# Designing an antibody Fv against a Clostridium nuclease-domain protein

The target is the Phage-Barnase-EndoU-ColicinE5/D-RelE like nuclease 3 domain-containing protein from Clostridium.

Target sequence (residues cited without a prefix): MLIKDYTEDQIKGLIKIIKDCVCDARYTISLDDNKIENLQFIEEYNINENKRIDILYNIEYTDFCYGLKNMKDGILKNDLYVFCPKRELYNIQGKKELIDIYLKFSIIRNECEEYKVIVSLHKRNKPITYIFRHGTQKLEKEG

Starting Fv (heavy chain H: and light chain L:, each numbered sequentially): VH: EVKLLESGPGLVAPSESLSITCTISGFSLTDNTVSWIRQPPGKGLEWLGVIWGEGTKDFNSLFKSRLSITRDNSKSQVFLEMDSLQTDDTAMYYCAKEEEDMGMDYWGQGTSVTVSS VL: EIVMTQSPKFMSTSIGDRVNITCKATQNVSDELTWYQQKPGQSPQALIFLASYRFTGVPARFTGSGSGTDFTLTINNVKSEDLADYFCLQILRNPDTFGSGTKLEIK

Modelled complex:
Amino acid sequence: MLIKDYTEDQIKGLIKIIKDCVCDARYTISLDDNKIENLQFIEEYNINENKRIDILYNIEYTDFCYGLKNMKDGILKNDLYVFCPKRELYNIQGKKELIDIYLKFSIIRNECEEYKVIVSLHKRNKPITYIFRHGTQKLEKEG
Amino acid sequence: EVKLLESGPGLVAPSESLSITCTISGFSLTDNTVSWIRQPPGKGLEWLGVIWGEGTKDFNSLFKSRLSITRDNSKSQVFLEMDSLQTDDTAMYYCAKEEEDMGMDYWGQGTSVTVSS
Amino acid sequence: EIVMTQSPKFMSTSIGDRVNITCKATQNVSDELTWYQQKPGQSPQALIFLASYRFTGVPARFTGSGSGTDFTLTINNVKSEDLADYFCLQILRNPDTFGSGTKLEIK
């Protein structure tokens, strides 16, 4: 179930948690056996650890798309959060491309009450909806 | 409440063109995605193409040379046109509302199209 | 295009049984896999999205699992109203492609 009724402040708070986790190396990239799109994205744009940190640390609330309610057998689990920032990346031929990066975050708490972030990322090939009006926000603030 | 309703010609002669209208209510075409799907008798579903809220489109490459998708936002209508019909284009034709990461969650009832001489 | 192959093509089962329907992709589709039910004479109805999330109103006896290329729809405690065709759909890449289909009949 898609969740879109977040406030700007809620998403800014979420971003702070994510960025703190990234800064403290309390995050993991999901590279399950069958996540070929993630692997292809990493290889195609040479996404090393520094580039991954740069991508994650520079997300903004205007990159937020929606949440996903995470339910299994009727048991509510942590929600998933989807962002889709645009980044300029260089492909393996050295050409610069503007890429929509699909980011899906899962946030969990460990036994020490510390947050930990699990990240899935790959190239987005289809249009996506931004609930804080990513393109329109630029025009409103410039006026 | 979200609704979609297909309206088409029913019977079409071979080599002629097909035009189907999808009339929607309960959502805005400029904020939402509409896809077209068909189902030949006794067979599976075939995705034909899509128009996104911002107006961009994509088509199944098997049909791309014969397909056109357009819309009239003020009338809440999406149009499918297919040229050069043959008998194997006989199918139930559906329009559906597509959600990101979810696929088609609201479908029309379909309109039957028979291609026969 | 990504080909989605379902098995079995046809299944006959009894009320109360557990049924597994599989869907295999020719390329990795991550978790972007949706399951549909189509009862006789009706339009398809969505069951599961992102491989394992139920659509609103779908009974908990329908569960989805898998990622990548191998996916399973499980129907626990089959009921008479579950008589239908079942289809998977990958939405990672256009063209979106449906599975070959599984016809479920009740003995």

Nothing here is measured in a lab: the structures and the effects of mutations are all computed predictions.

## H:Gly53→Arg and H:Met102→Gln

What happens when CDR-H2 takes H:Gly53→Arg and CDR-H3 takes H:Met102→Gln?

Result: The pair is predicted to stabilize the complex. Glycine makes no steady contact, whereas arginine reaches Thr129 and packs against it. H:Met102 rests on Leu2, but glutamine only brushes Met1, Leu2 and Leu68. L:Ser67 also meets Lys35. Arginine's reach may help, though this design cannot separate the mutations. Both enter the parent sequence, the best design so far.

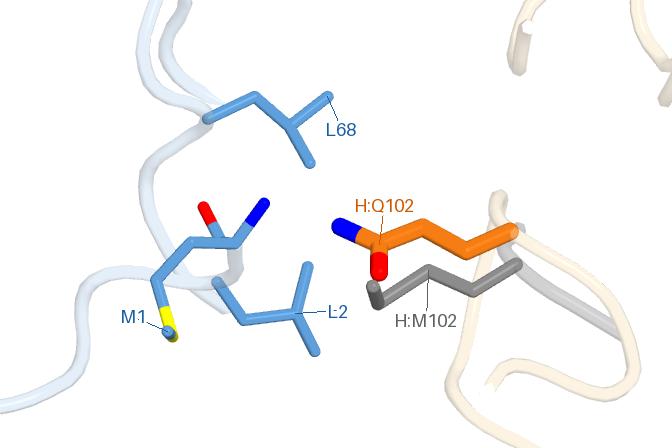
H:Met102→Gln near Met1, Leu2 and Leu68, with the old side chain gray, the new one orange and target residues blue. The close-ups each come from a single predicted structure, whose polar contacts are dashed; a bond that most other predictions lack is treated as absent in the text.

## H:Glu54→Lys and L:Ser30→Thr

How does a charge reversal in CDR-H2, H:Glu54→Lys, combine with L:Ser30→Thr in CDR-L1?

Result: The predicted effect is negative, and neither is kept. Lysine gives up glutamate's packing on Pro127, and neighboring H:Arg53 leaves Thr129. Threonine retains serine's contact with His122 and adds Glu37, while L:Asn28 gains a hydrogen bond to Gln40. The heavy-chain losses plausibly outweigh these gains.

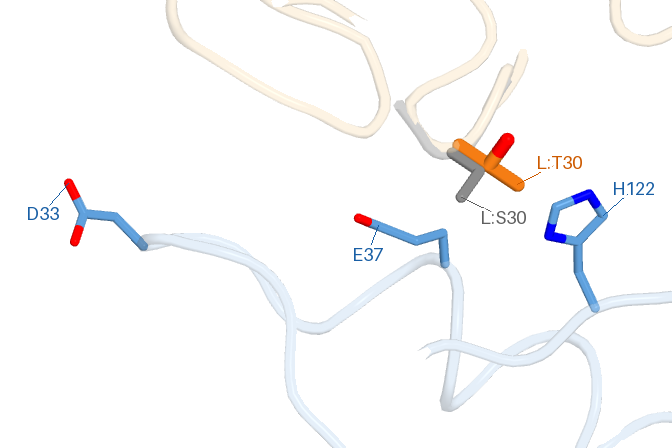
L:Ser30→Thr beside Asp33, Glu37 and His122.

## H:Arg53→Ser

Can a small polar residue, through H:Arg53→Ser, do the same job in CDR-H2?

Result: Serine is predicted to destabilize the complex. The packing on Thr129 disappears with nothing in its place. Since glycine also lacks steady contact, this position appears to need length. Arginine stays.

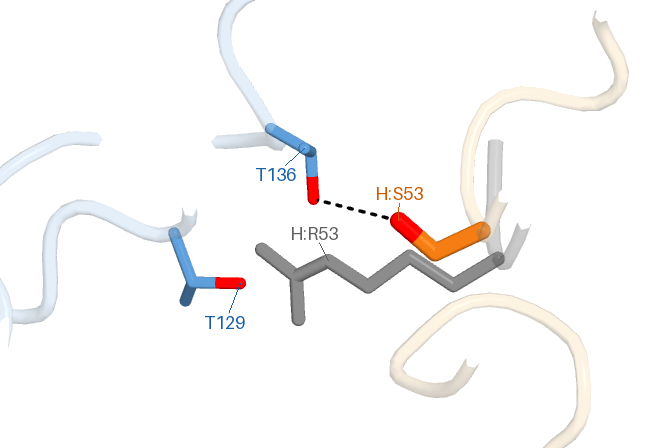
H:Arg53→Ser with Thr129 and Thr136.

## L:Ser30→Thr and L:Leu92→Asn

What if L:Ser30→Thr is paired with L:Leu92→Asn in CDR-L3?

Result: The predicted effect is positive, and both join the parent sequence. Leucine only grazes His122, Lys123 and Lys126, whereas asparagine's amide hydrogen-bonds to Asn125, a natural fit for a polar loop. Threonine again packs on Glu37 as well as His122.

Elsewhere, L:Asn28 bonds to Gln40 and L:Arg54 to the Met71 backbone. In exchange, L:Asp31 nears the like-charged Glu37, and contacts lapse between H:Trp52 and Lys126, L:Glu32 and His122, and L:Ser67 and Lys35. The credit belongs to the pair.

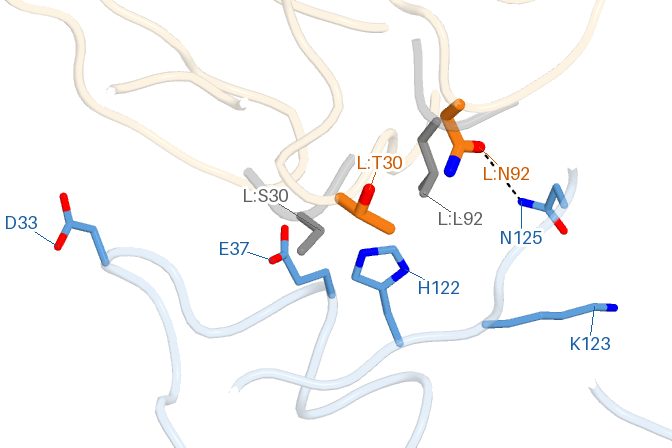
L:Ser30→Thr and L:Leu92→Asn among Asp33, Glu37, His122, Lys123 and Asn125.

## H:Asp31→Ser and L:Asn92→Phe

How does the Fv respond to H:Asp31→Ser in CDR-H1 and L:Asn92→Phe in CDR-L3?

Result: These mutations are predicted to destabilize the complex and are dropped. Neither residue at H:31 touches the target steadily. Phenylalanine packs on Asn125 but can hydrogen-bond to it only through its backbone. H:Trp52 regains Lys126, and H:Glu99 forms a salt bridge with Lys4. Losing the amide may be the cost, although an indirect effect of H:Ser31 remains possible.

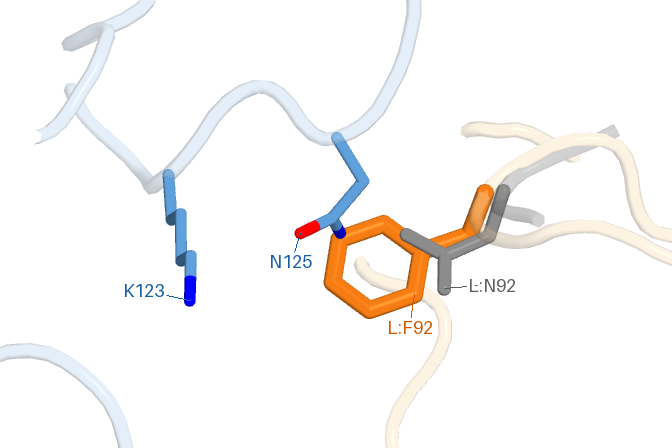
L:Asn92→Phe next to Lys123 and Asn125.

## L:Asp96→Trp

What does a large aromatic ring do in CDR-L3, with L:Asp96→Trp?

Result: The predicted effect is strongly negative, so aspartate remains. Its salt bridge to Lys126 vanishes, and tryptophan finds no steady partner. The Fv shifts, separating H:Glu98 from Lys126, H:Glu99 from Leu2 and H:Asp101 from its hydrogen bond with Tyr102. That salt bridge seems to help position both chains.

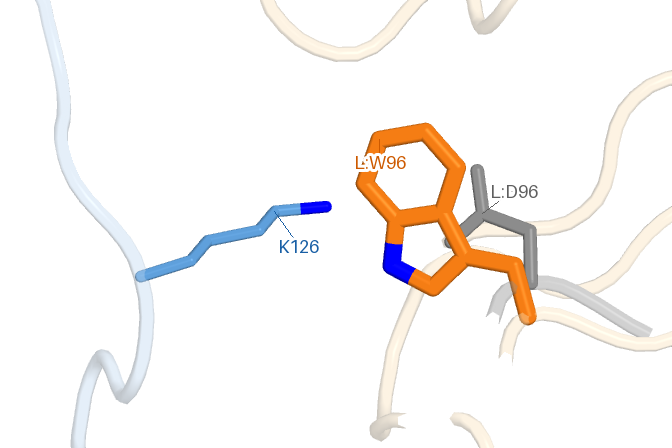
L:Asp96→Trp beside Lys126.

## L:Asp96→Tyr

And what about L:Asp96→Tyr, a smaller ring with a hydroxyl?

Result: Tyrosine is also predicted to destabilize the complex severely, and it is discarded. No reliable binding arrangement emerges, so its contacts cannot be read. Both aromatics remove the charge facing Lys126 and add bulk, and either change could be responsible.

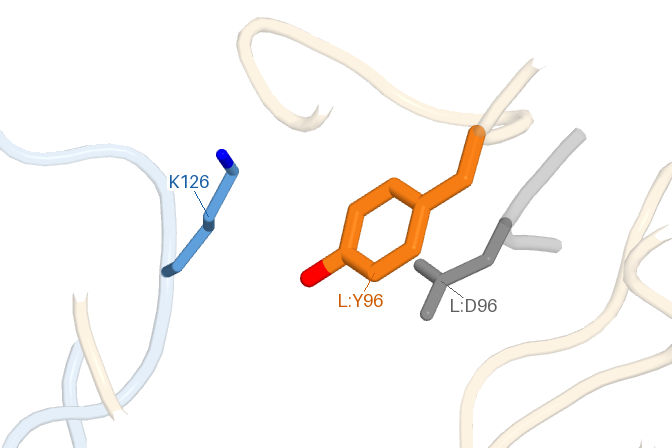
L:Asp96→Tyr with Lys126.

## L:Thr30→His and L:Arg54→Asp

Where do L:Thr30→His in CDR-L1 and L:Arg54→Asp in CDR-L2 take the design?

Result: Their predicted effect is negative, leaving the parent sequence unchanged. Histidine packs on Glu37 and His122 just as threonine does. Aspartate loses arginine's hydrogen bond to the Met71 backbone and merely skims Met1 and Met71. L:Tyr53 also leaves Lys72, though L:Asp31 moves away from Glu37. The loosened CDR-L2 contacts are the likelier cause.

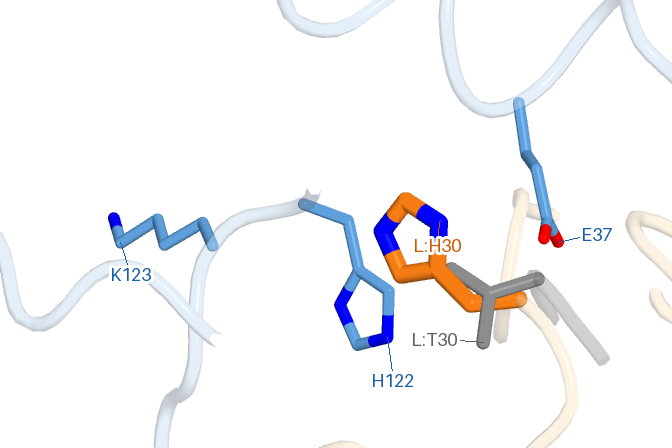
L:Thr30→His near Glu37, His122 and Lys123.

## L:Arg54→Gln

How does a neutral amide, L:Arg54→Gln, fare at that CDR-L2 position?

Result: Glutamine is predicted to stabilize the complex and enters the parent sequence. Where arginine hydrogen-bonds to the Met71 backbone, glutamine pairs backbone to backbone with Met71, packs against it and bonds to the Gly74 backbone. Framework residue L:Thr63 now touches Asp73. Glutamine, longer than aspartate and more compact than arginine, can donate hydrogen bonds without carrying charge, which may let this loop settle closer.

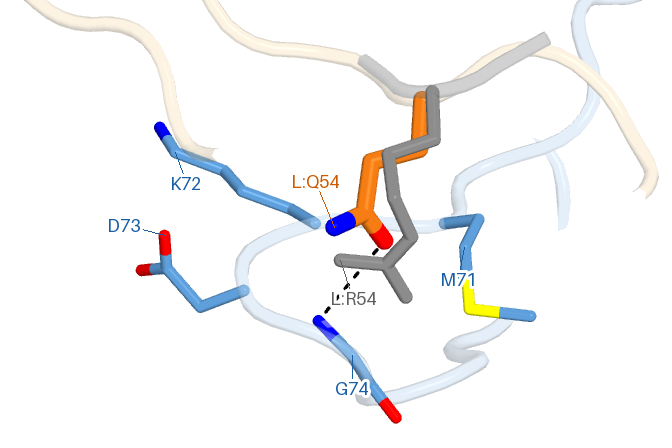
L:Arg54→Gln along Met71, Lys72, Asp73 and Gly74.

## H:Glu100→Leu and H:Asp101→Gln

What follows when H:Glu100→Leu and H:Asp101→Gln neutralize adjacent acids in CDR-H3?

Result: The predicted effect is heavily negative, and both acids stay. In the parent sequence, H:Glu100 packs on Tyr66, Ile128 and Thr129 and hydrogen-bonds to Thr129, including its backbone. H:Asp101 packs against and bonds to Tyr66 and Tyr102 while forming a salt bridge with Arg124. The variant cannot be placed confidently on the target. Leucine's side chain cannot hydrogen-bond and glutamine cannot form a salt bridge, so the pair probably dismantles this network.

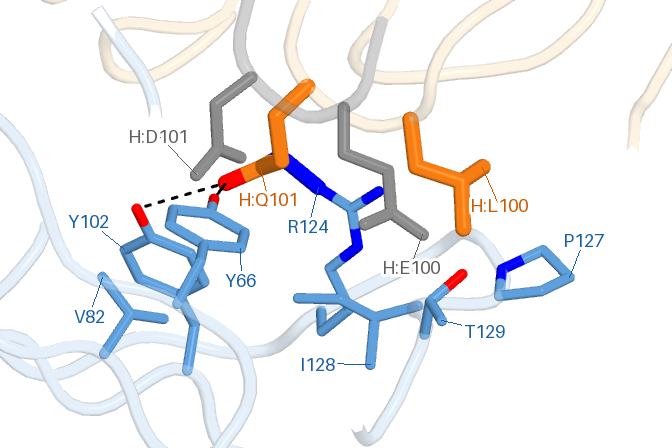
H:Glu100→Leu and H:Asp101→Gln amid Tyr66, Val82, Tyr102, Arg124, Pro127, Ile128 and Thr129.

## L:Glu32→Phe and L:Asn94→Ile

How do two hydrophobic mutations fare, L:Glu32→Phe in CDR-L1 and L:Asn94→Ile in CDR-L3?

Result: They are predicted to destabilize the complex, and neither is retained. Phenylalanine trades glutamate's salt bridge with Arg124 for packing on Tyr102, His122 and Arg124. Isoleucine, like asparagine, hardly reaches Lys126. L:Asp31 gains contact with His122, but L:Arg93 approaches the like-charged Lys123. Packing appears to be a poor substitute for charge pairing here.

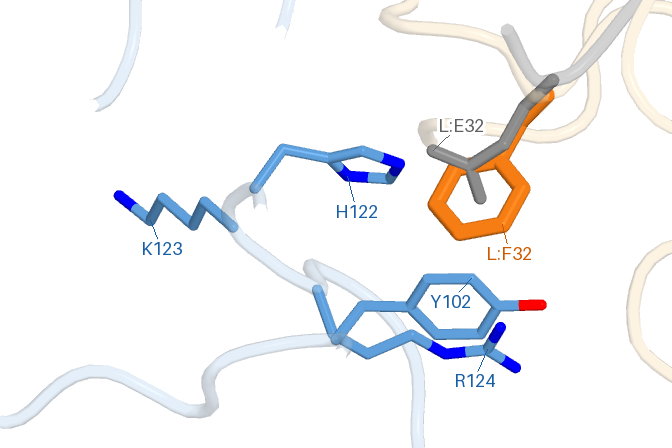
L:Glu32→Phe with Tyr102, His122, Lys123 and Arg124.

## L:Leu50→Tyr and L:Ile91→Glu

What comes of L:Leu50→Tyr in CDR-L2 together with L:Ile91→Glu in CDR-L3?

Result: A large negative effect is predicted, so both are dropped. The local contacts explain little: leucine grazes Leu68, Tyr102 and Lys104, tyrosine grazes Tyr102 and Arg124, and L:91 keeps its backbone bond to Lys126. Although H:Gln102 gains Leu2, H:Glu98 loses Lys126, H:Glu100 loses Tyr66 and L:Asn92 loses Asn125. The added bulk or charge may disturb the neighboring loops.

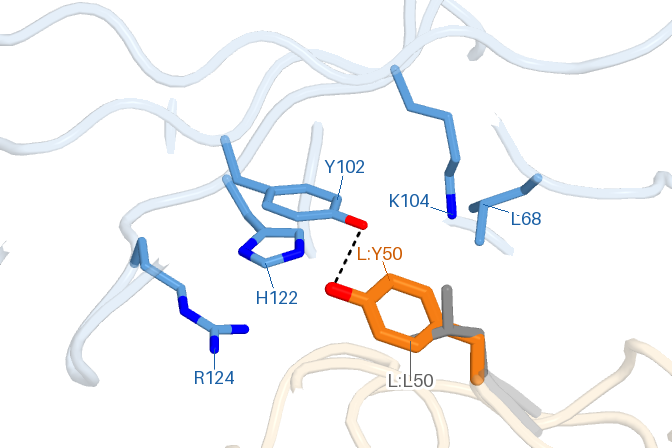
L:Leu50→Tyr among Leu68, Tyr102, Lys104, His122 and Arg124.

## H:Asp101→Gly and L:Thr30→Ile

What is the effect of H:Asp101→Gly in CDR-H3 alongside L:Thr30→Ile in CDR-L1?

Result: The pair is predicted to destabilize the complex greatly and is set aside. Glycine forfeits the bonds to Tyr66, Tyr102 and Arg124, while isoleucine preserves packing on Glu37 and His122. H:Glu100 leaves Tyr66, H:Gln102 moves from Met1 to Leu2, and smaller adjustments occur around Lys4 and Leu68. The missing aspartate is the most plausible cause.

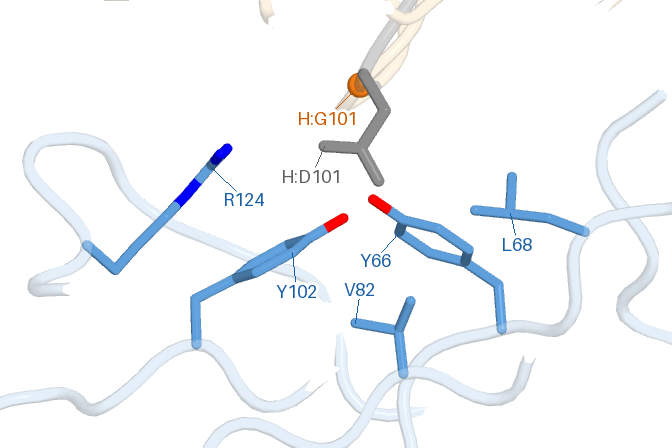
H:Asp101→Gly near Tyr66, Leu68, Val82, Tyr102 and Arg124.

## L:Asn94→Asp

What does another acid in CDR-L3, from L:Asn94→Asp, contribute?

Result: The predicted effect is essentially neutral, and asparagine stays. Aspartate turns a glancing contact with Lys126 into a salt bridge. That lysine already pairs with H:Glu98 and L:Asp96, so a further partner may have little to add.

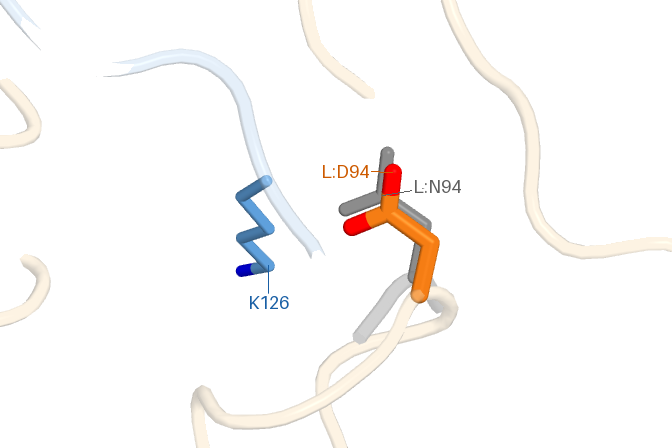
L:Asn94→Asp beside Lys126.

## L:Asp31→Leu and L:Phe49→Arg

What happens with L:Asp31→Leu in CDR-L1 and L:Phe49→Arg in the framework?

Result: The predicted effect is sharply negative, and the parent sequence stands. L:Asp31 sits near the like-charged Glu37 but forms a salt bridge with Lys104, while L:Phe49 packs on Met1. The variant has no dependable modelled position. Losing the salt bridge, replacing a hydrophobic ring with a charge, or both could explain this.

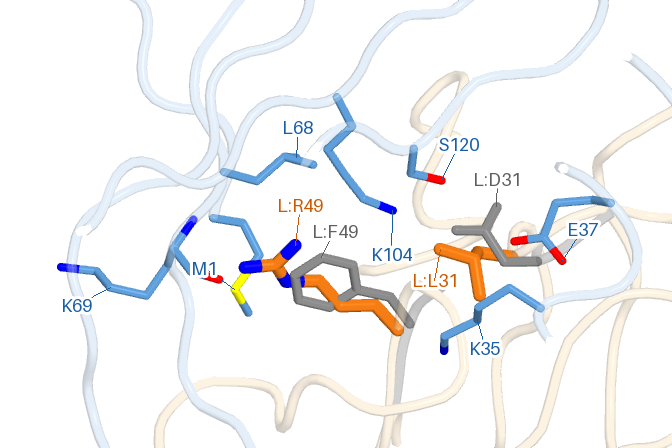
L:Asp31→Leu and L:Phe49→Arg laid onto the parent's pose, with Met1, Lys35, Glu37, Leu68, Lys69, Lys104 and Ser120.

## What this target wants from a binder

The best design carries H:Gly53→Arg, H:Met102→Gln, L:Ser30→Thr, L:Leu92→Asn and L:Arg54→Gln. It is predicted to form a far more stable complex than the starting Fv, with a confidently modelled interface.

Final sequence: VH: EVKLLESGPGLVAPSESLSITCTISGFSLTDNTVSWIRQPPGKGLEWLGVIWREGTKDFNSLFKSRLSITRDNSKSQVFLEMDSLQTDDTAMYYCAKEEEDQGMDYWGQGTSVTVSS VL: EIVMTQSPKFMSTSIGDRVNITCKATQNVTDELTWYQQKPGQSPQALIFLASYQFTGVPARFTGSGSGTDFTLTINNVKSEDLADYFCLQINRNPDTFGSGTKLEIK

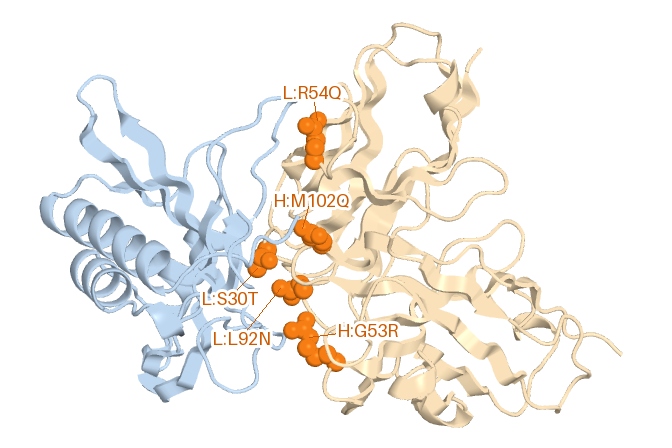
The final complex, with the target pale blue, the binder pale orange and side chains that differ from the start as orange spheres.

The predictions favor acids facing the target's basic residues: L:Asp96 and H:Glu98 at Lys126, H:Asp101 and L:Glu32 at Arg124, and L:Asp31 at Lys104. H:Asp101 and H:Glu100 also hydrogen-bond to the tyrosines and Thr129, respectively. The evidence is most direct for L:Asp96, the only one of these mutated alone.

Around that core, they favor a long side chain at H:53 to reach Thr129 and glutamine at L:54 against the loop from Met71 to Gly74. Asparagine at L:92 facing Asn125, threonine at L:30 and glutamine at H:102 are supported only as members of pairs.

The predictions argue against aromatics at L:96, against removing the paired acids, and against combining bulk at L:50 with charge at L:91. They also suggest that more contacts are no guarantee: new aromatic packing brings no predicted gain in these designs, and neither does another acid aimed at an already paired Lys126.